Substitutions in a nanobody modelled against a plant Piwi domain-containing protein

An arginine in a loop of the target, met by a pair of tyrosines from the starting nanobody, is the landmark of the site examined here. The target is a Piwi domain-containing protein from flowering plants (Mesangiospermae), and the binder is a 120-residue nanobody. All structures and outcomes are computed, so statements about binding describe predicted interface quality and have no experimental support.

Target sequence: MLQMEKKPAIPLMSRVPIPTMILGMDVSHGSPGRDLPSVAAVVSSLGWPLISRYRASVCTQSPRLEMIDSLFKPEGDDDRGLIRELIEGFGNSCRKLPQQIIIFRDGVSEGQFTQVLNIELQQIIEACKFLQCN

Starting nanobody sequence: DVQLVESGGGLVQPGGSLRLSCAASGDTSGIAIMGWYRQAPGKQRELVATIIGSYVTNYADSVKGRFTISRDNAKNTVYLQMNSLRPEDTAVYYCNAQSYYYGRPPAEYWGQGTLVTVSS

Here is the predicted structure of the unmutated complex.
Amino acid sequence: MLQMEKKPAIPLMSRVPIPTMILGMDVSHGSPGRDLPSVAAVVSSLGWPLISRYRASVCTQSPRLEMIDSLFKPEGDDDRGLIRELIEGFGNSCRKLPQQIIIFRDGVSEGQFTQVLNIELQQIIEACKFLQCN
Amino acid sequence: DVQLVESGGGLVQPGGSLRLSCAASGDTSGIAIMGWYRQAPGKQRELVATIIGSYVTNYADSVKGRFTISRDNAKNTVYLQMNSLRPEDTAVYYCNAQSYYYGRPPAEYWGQGTLVTVSS
Repeated sequence: MLQMEKKPAIPLMSRVPIPTMILGMDVSHGSPGRDLPSVAAVVSSLGWPLISRYRASVCTQSPRLEMIDSLFKPEGDDDRGLIRELIEGFGNSCRKLPQQIIIFRDGVSEGQFTQVLNIELQQIIEACKFLQCN
Repeated sequence: DVQLVESGGGLVQPGGSLRLSCAASGDTSGIAIMGWYRQAPGKQRELVATIIGSYVTNYADSVKGRFTISRDNAKNTVYLQMNSLRPEDTAVYYCNAQSYYYGRPPAEYWGQGTLVTVSS
């Protein structure tokens, strides 16, 4: 398990009454003309209202695919997607599951942004539902 | 470009089952969503089911609990298992794929359709 240390710069979040997880997501692609897998990376805050620790999840995906397609990967009662451990990490740290999620998605062109975000959001929603039922 | 070929349509009695297949070929690496739509005579094309990657599914209310969408691990073939078929499920069923390739505009692809008739 990789741990990341970042200084969150959202002081106003300490005044919000709702447990909120900060989520950053990006896809890294290889050089044009190379058939190398792309890498999806997701980083989340673990605490609330003090945002001092972060956790990252990473996986490979089809070359040049911009949409992250592995955020939710159910297998029986388990979920091997990128989001589950991050939500659980937040829940363990805060003793509450996040009630709001703020998403920063990097690297998506303006023309693709809404469509990519909606697709990735659907996966995150399903991961949250799955975790609540299990 | 991506080509989509549907198969598995046919005539079936009410209460019966069919399994539709859609094979994708061509430049498939950017495909993020596959799905099924249907169009009955005189009606607009409507969503039946979608799958994001291989795991996140969405269904029209009219087919929930009766239809199941799935996709193989290679992401080149999507299936629609249709159970407890009703006459109102009669339609041409179209495969759809949506591509989100880095550095290109989003693209949407359609198959030519496969006819499903549910009749006594």

Residues are numbered sequentially along each chain, without an antibody numbering scheme. The landmark arginine, target R64, lies in a loop region running from S62 to P74, and the site also takes in helical residues between G111 and E126. Each mutant is made from, and compared with, the best design so far, called the reference. The starting nanobody is the first reference.

(1) If S29D and I31K are applied to the binder, predicted binding goes down. Both positions are in CDR1 at the rim of the interface, where S29 grazes target S62, P63 and L65, and I31 grazes L65. The mutant has no reliable pose, so its contacts are unknown. Adding charges beside a partly nonpolar patch may be costly, but this pair cannot show which substitution is responsible.

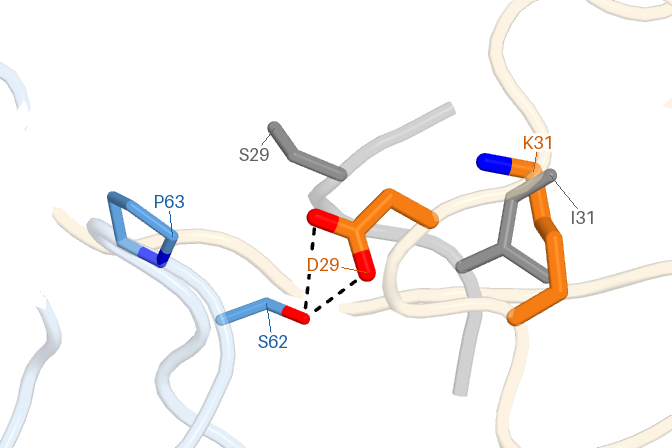
Binder S29D and I31K near target S62 and P63, with old side chains in gray, new ones in orange and target residues in blue. Throughout, dashed lines are the polar contacts of just the one model drawn; some don't hold up in repeat predictions, and the text doesn't count them.

(2) V56I in the binder weakens predicted binding. In the reference, this CDR2 valine rests against target F72 and Q123, whereas the isoleucine mutant cannot be placed with confidence. Isoleucine keeps the nonpolar, branched character and adds only one carbon, which suggests that the position has little room to spare.

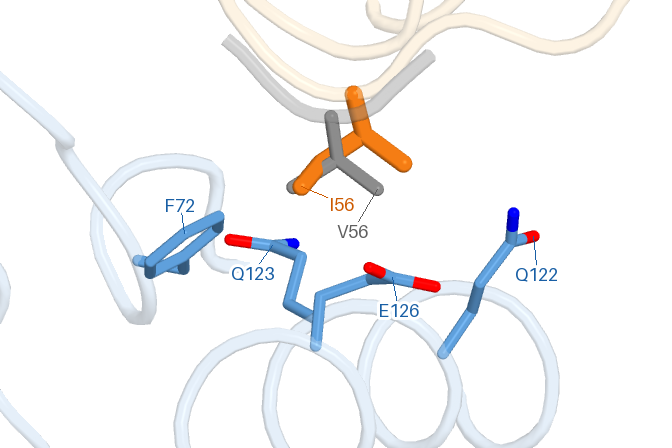
Binder V56I with target F72, Q122, Q123 and E126.

(3) Against the target, the mutant carrying S29Y and Y102H is predicted to perform on par with the reference. Binder Y29 reaches target D35 and makes a backbone hydrogen bond to S62, where the serine made only glancing contact. In CDR3, Y102 lies against target H29 and R64. Its replacement, H102, packs against and hydrogen-bonds to target H29 and E66, and keeps the backbone-to-backbone bond with R64. The new contacts bring no net gain, and neither substitution is carried forward.

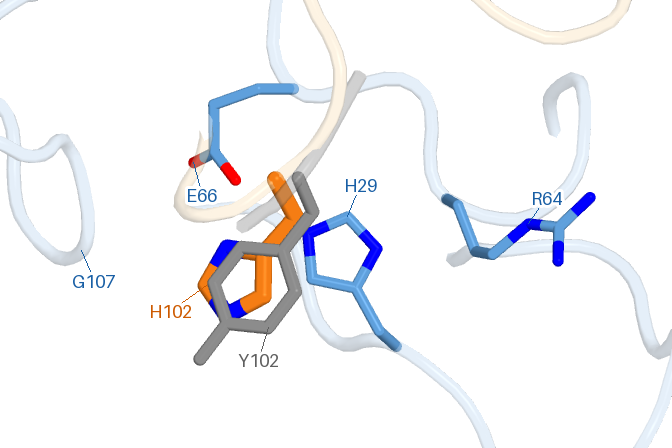
Binder Y102H with target H29, R64, E66 and G107.

(4) Following I31P and Y101F, predicted binding to the target is reduced. In the reference, binder I31 only brushes target L65, while Y101 in CDR3 leans on R64 and has a backbone hydrogen bond to Q112. No dependable pose emerges for the mutant. Phenylalanine removes just a hydroxyl group, whereas proline restricts the backbone and might distort CDR1, but their effects are not separated here.

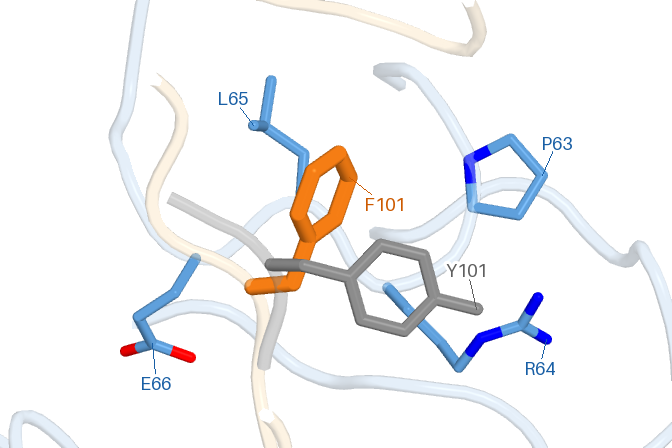
Binder Y101F with target P63, R64, L65 and E66.

(5) The P106Y mutant's predicted grip on the target is looser than before. Binder P106, in CDR3, sits against helical target residues Q112 and Q115, and with tyrosine in its place the complex is not confidently modelled. Proline offers a compact surface and a constrained backbone, either of which may be needed to seat the loop against the helix.

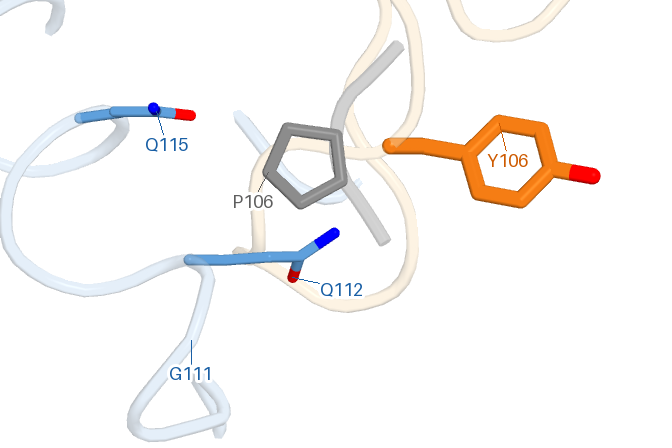
Binder P106Y, laid onto the earlier design's pose, with target G111, Q112 and Q115.

(6) Relative to the reference, S29D alone probably binds about the same, according to the prediction. The serine's light contact with target S62, P63 and L65 gives way to an aspartate close to the like-charged target D35. Any repulsion appears to be tolerated at this rim position, and the reference stays as it is. The loss in mutant 1 therefore probably comes from I31K or from the combination.

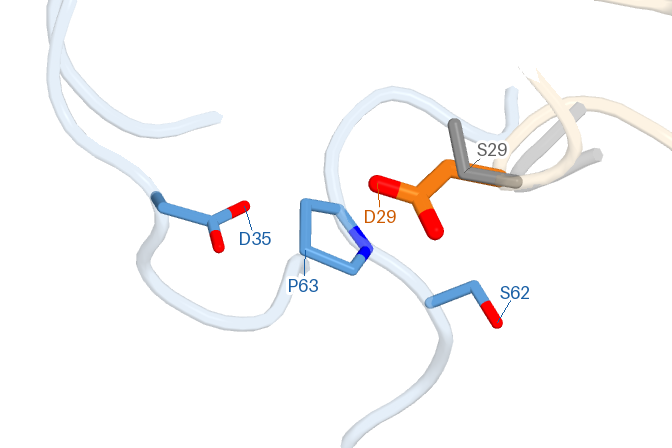
Binder S29D with target D35, S62 and P63.

(7) If Y55R and Y102M are introduced, binding is expected to fall. Binder Y55, in CDR2, lies across target K73 and P74, while Y102 packs against target H29 and R64 and pairs with the R64 backbone. The mutant yields no trustworthy pose. Both substitutions exchange a flat ring for a flexible chain, and the arginine could bring positive charge near target K73. Either could account for the decline.

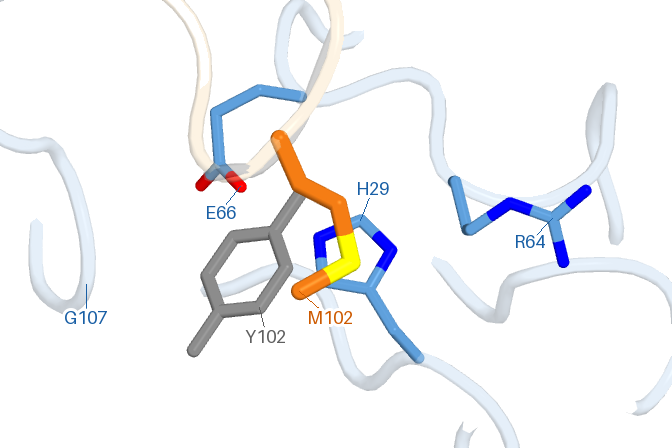
Binder Y102M with target H29, R64, E66 and G107.

(8) G53S together with Y102H strengthens predicted binding. In CDR2, G53 hardly reaches target D69, whereas S53 packs against it and hydrogen-bonds to its backbone. Binder H102 retains the tyrosine's contacts with target H29 and R64, including the backbone pairing, and adds packing and a hydrogen bond with E66. Binder V56 loses its contact with target F72. Modestly sized hydrogen-bond donors plausibly suit this acidic stretch of loop, although neither substitution is tested alone, and Y102H gave no net gain when paired with S29Y. This mutant becomes the reference.

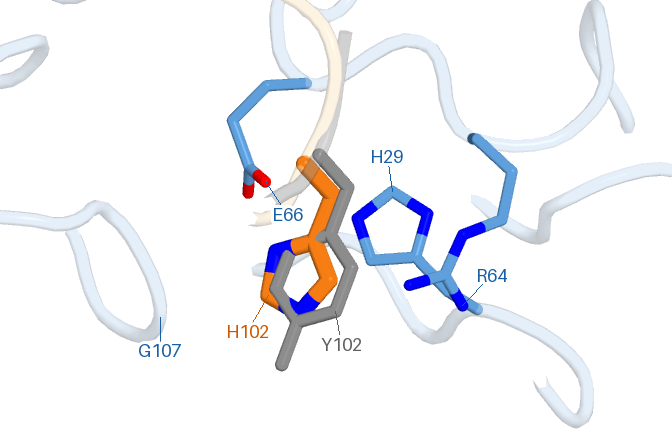
Binder Y102H with target H29, R64, E66 and G107.

(9) Against the target, the P106Q mutant is predicted to perform far worse than the reference. Binder P106 now rests on target G111 and Q112, and the glutamine mutant has no reliable placement. Both an aromatic and a flexible polar replacement lose ground here, which supports the inference that proline's compactness or its hold on the CDR3 backbone matters.

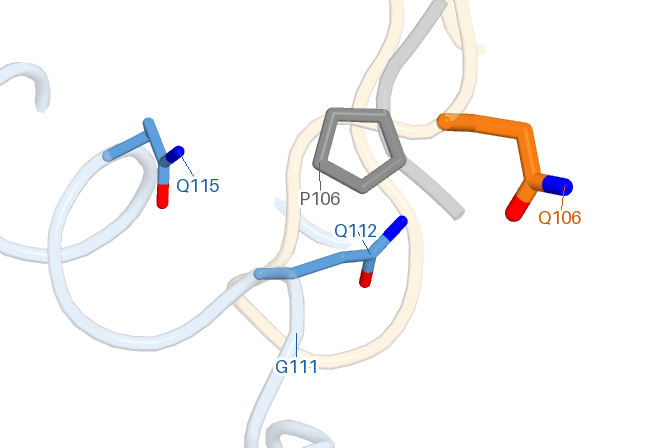
Binder P106Q, laid onto the earlier design's pose, with target G111, Q112 and Q115.

(10) Following A32P and V56S, predicted binding is greatly reduced. In the reference, A32 in CDR1 makes a nonpolar contact with target M67, and V56 lies against helical target residues Q122, Q123 and E126. The mutant's pose is too uncertain to interpret. Proline may strain CDR1, and serine offers less packing surface than valine, but the loss cannot be divided between them.

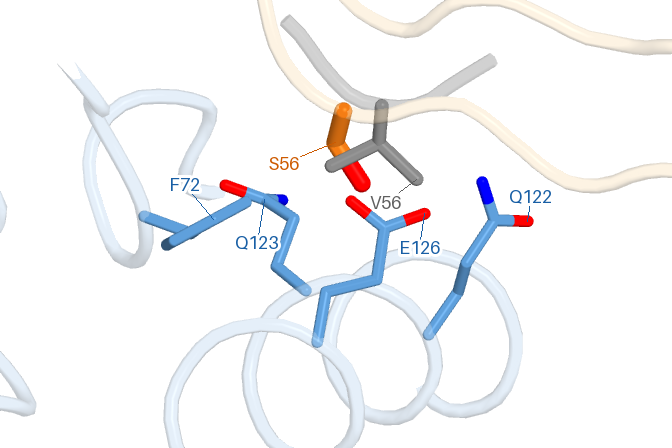
Binder V56S with target F72, Q122, Q123 and E126.

(11) With I52F and H102K, the modelled grip on the target is much looser than before. Binder I52, in CDR2, fits against target I119, Q122 and Q123, while H102 engages target H29, R64 and E66. No credible pose is found for the mutant. Phenylalanine may be too bulky against the helix. Lysine could in principle pair with target E66, but it lacks a ring and could be repelled by R64. Both explanations remain open.

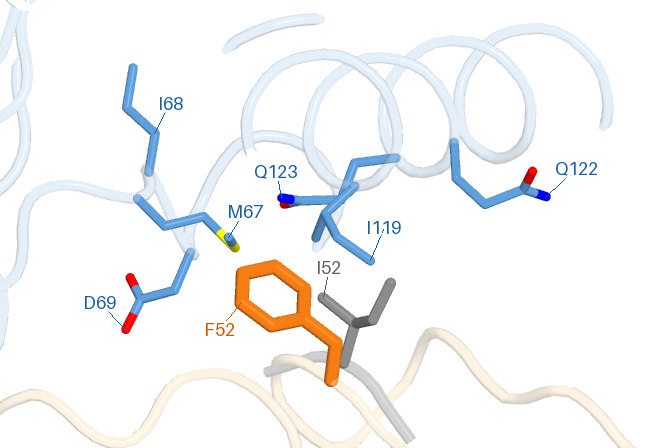
Binder I52F with target M67, I68, D69, I119, Q122 and Q123.

(12) Relative to the reference, G30L probably binds worse, as computed. The CDR1 glycine scarcely touches target L65, whereas leucine packs against it, and binder H102 gains a hydrogen bond to target H29. These added contacts do not explain the decline. One possibility is that CDR1 relies on a backbone conformation that glycine adopts more easily.

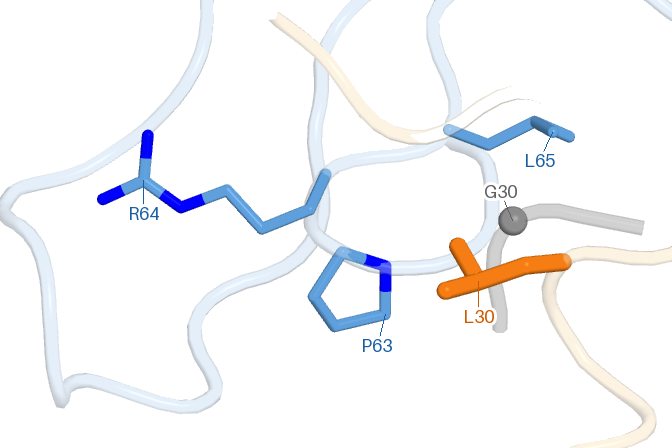
Binder G30L with target P63, R64 and L65.

(13) If N58Y is applied to the binder, predicted binding drops sharply. N58, in CDR2, hydrogen-bonds to target Q122, and the tyrosine mutant cannot be positioned reliably. Asparagine and glutamine side chains can each donate and accept hydrogen bonds, making them natural partners. A much longer aromatic side chain probably cannot reproduce that geometry and may crowd the helix.

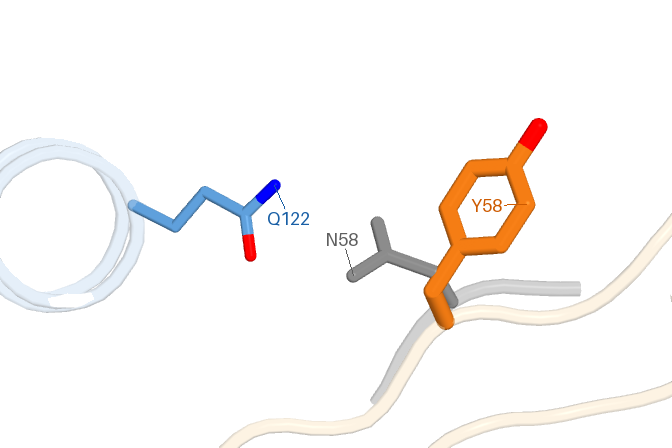
Binder N58Y with target Q122.

(14) I33V in the binder strengthens predicted binding. In the reference, this CDR1 isoleucine makes only marginal contact with target I119, yet the shorter valine packs against it. Removing one carbon may let the nonpolar surfaces settle together more closely. The substitution is made alone, so the gain can be assigned to it, and the mutant becomes the reference.

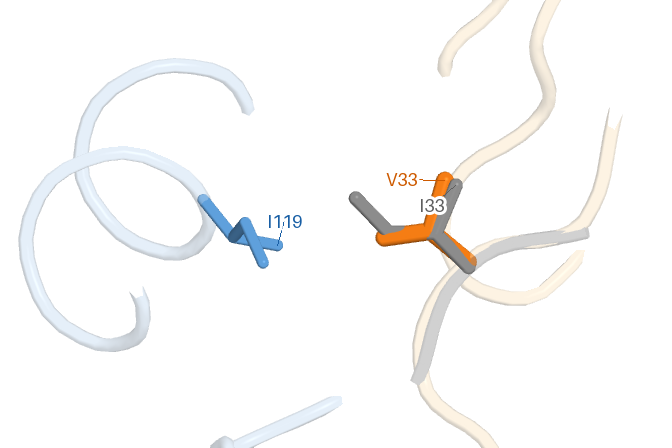
Binder I33V with target I119.

(15) Against the target, the Y101Q mutant is predicted to perform better than the reference. Binder Q101 keeps the backbone hydrogen bond to target Q112 but gives up the tyrosine's packing against R64. Meanwhile, binder S29 gains a hydrogen bond to target R64. Removing the ring may free the arginine for polar contacts with CDR1, something the ring-preserving Y101F in mutant 4 would not be expected to do. Y101Q is carried forward into the reference.

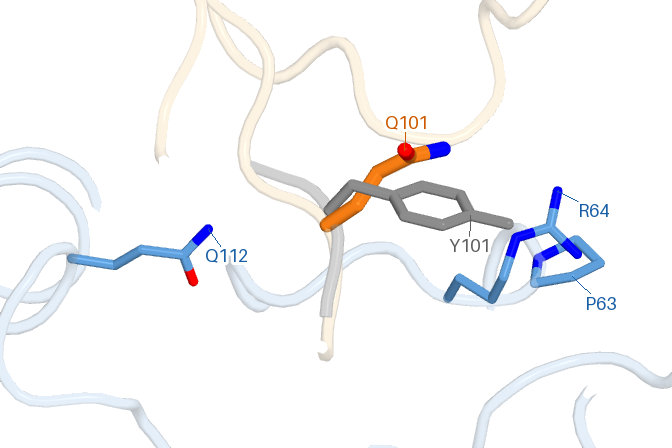
Binder Y101Q with target P63, R64 and Q112.

(16) Following V56N, predicted binding to the target is markedly reduced. Binder V56 packs against target Q123 and E126, whereas N56 instead hydrogen-bonds to the backbone of target F72. Elsewhere in CDR2, I52 loses its packing against target Q122, S53 its bond to the D69 backbone, and N58 its bond to Q122. The new bond appears to come at the cost of shifting the loop. Taken with V56I and the paired V56S, this suggests that both the size and the nonpolar character of valine matter.

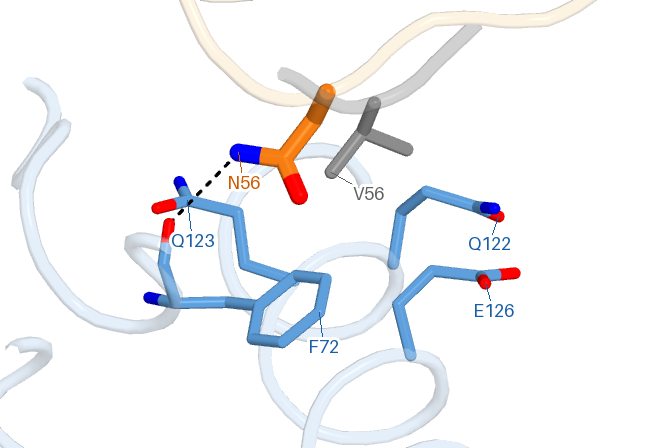
Binder V56N with target F72, Q122, Q123 and E126.

(17) With V33H and Y100W, the predicted grip on the target is far looser than before. Binder V33 contacts target I119. Y100, in CDR3, spans both parts of the site, pairing with the backbone of target E66 while its ring lies against Q112, Q115, V116 and I119. The mutant has no dependable pose. Both substitutions add bulk near target I119, so crowding is plausible, though neither can be blamed individually.

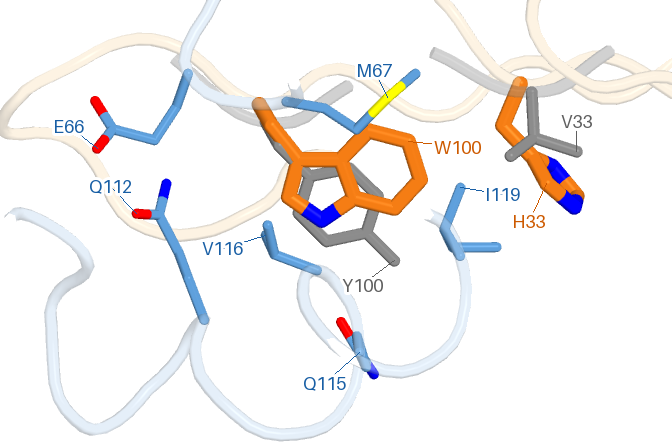
Binder Y100W and V33H with target E66, M67, Q112, Q115, V116 and I119.

The best design overall is mutant 15, which carries I33V, G53S, Y101Q and Y102H. It is predicted to bind far better than the starting nanobody, and its interface is modelled with confidence.

Final nanobody sequence: DVQLVESGGGLVQPGGSLRLSCAASGDTSGIAVMGWYRQAPGKQRELVATIISSYVTNYADSVKGRFTISRDNAKNTVYLQMNSLRPEDTAVYYCNAQSYQHGRPPAEYWGQGTLVTVSS

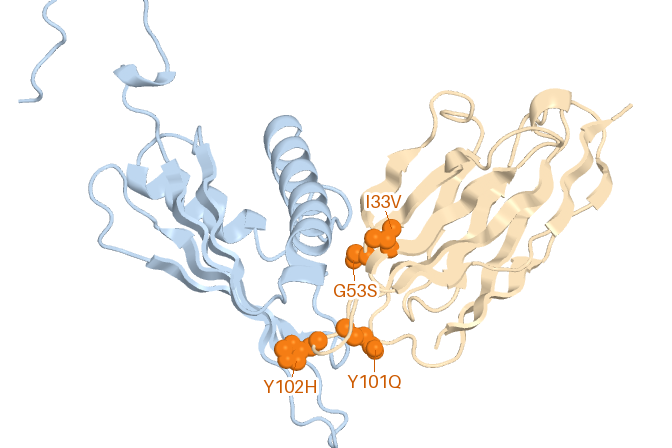
The whole final complex, with the target in pale blue, the binder in pale orange and side chains that differ from the start as orange spheres.

Along the target's helical surface, the predictions favor closely fitted side chains. Binder V33, I52 and Y100 gather around target I119, with a small nonpolar residue preferred at 33, while A32 and I52 cover target M67. Valine at binder position 56 and proline at 106 fare better than every replacement tried, and N58 supplies an amide partner for target Q122.

Along the target's loop region, the predictions favor mainly polar recognition. Binder Y100 and H102 pair with the backbone at target E66 and R64, and the H102 side chain hydrogen-bonds to E66. Serine at binder position 53 meets the backbone of target D69, and the Y55 ring covers target F72, K73 and P74. Glutamine is preferred to tyrosine at binder position 101. In the final model, target R64 forms a hydrogen bond with binder S29 and a salt bridge with binder D27, while framework residue K75 of the binder forms a salt bridge with target D69.

The predictions disfavor extra bulk against the helical surface, replacement of binder G30 with leucine, and polar residues at binder position 56. Prolines in CDR1 and flexible chains at 102 also accompany losses, though only in paired substitutions. An added contact is not sufficient in itself, and the favored designs refine the fit while preserving the backbone pairing of CDR3 and the hold of CDR2 on the target.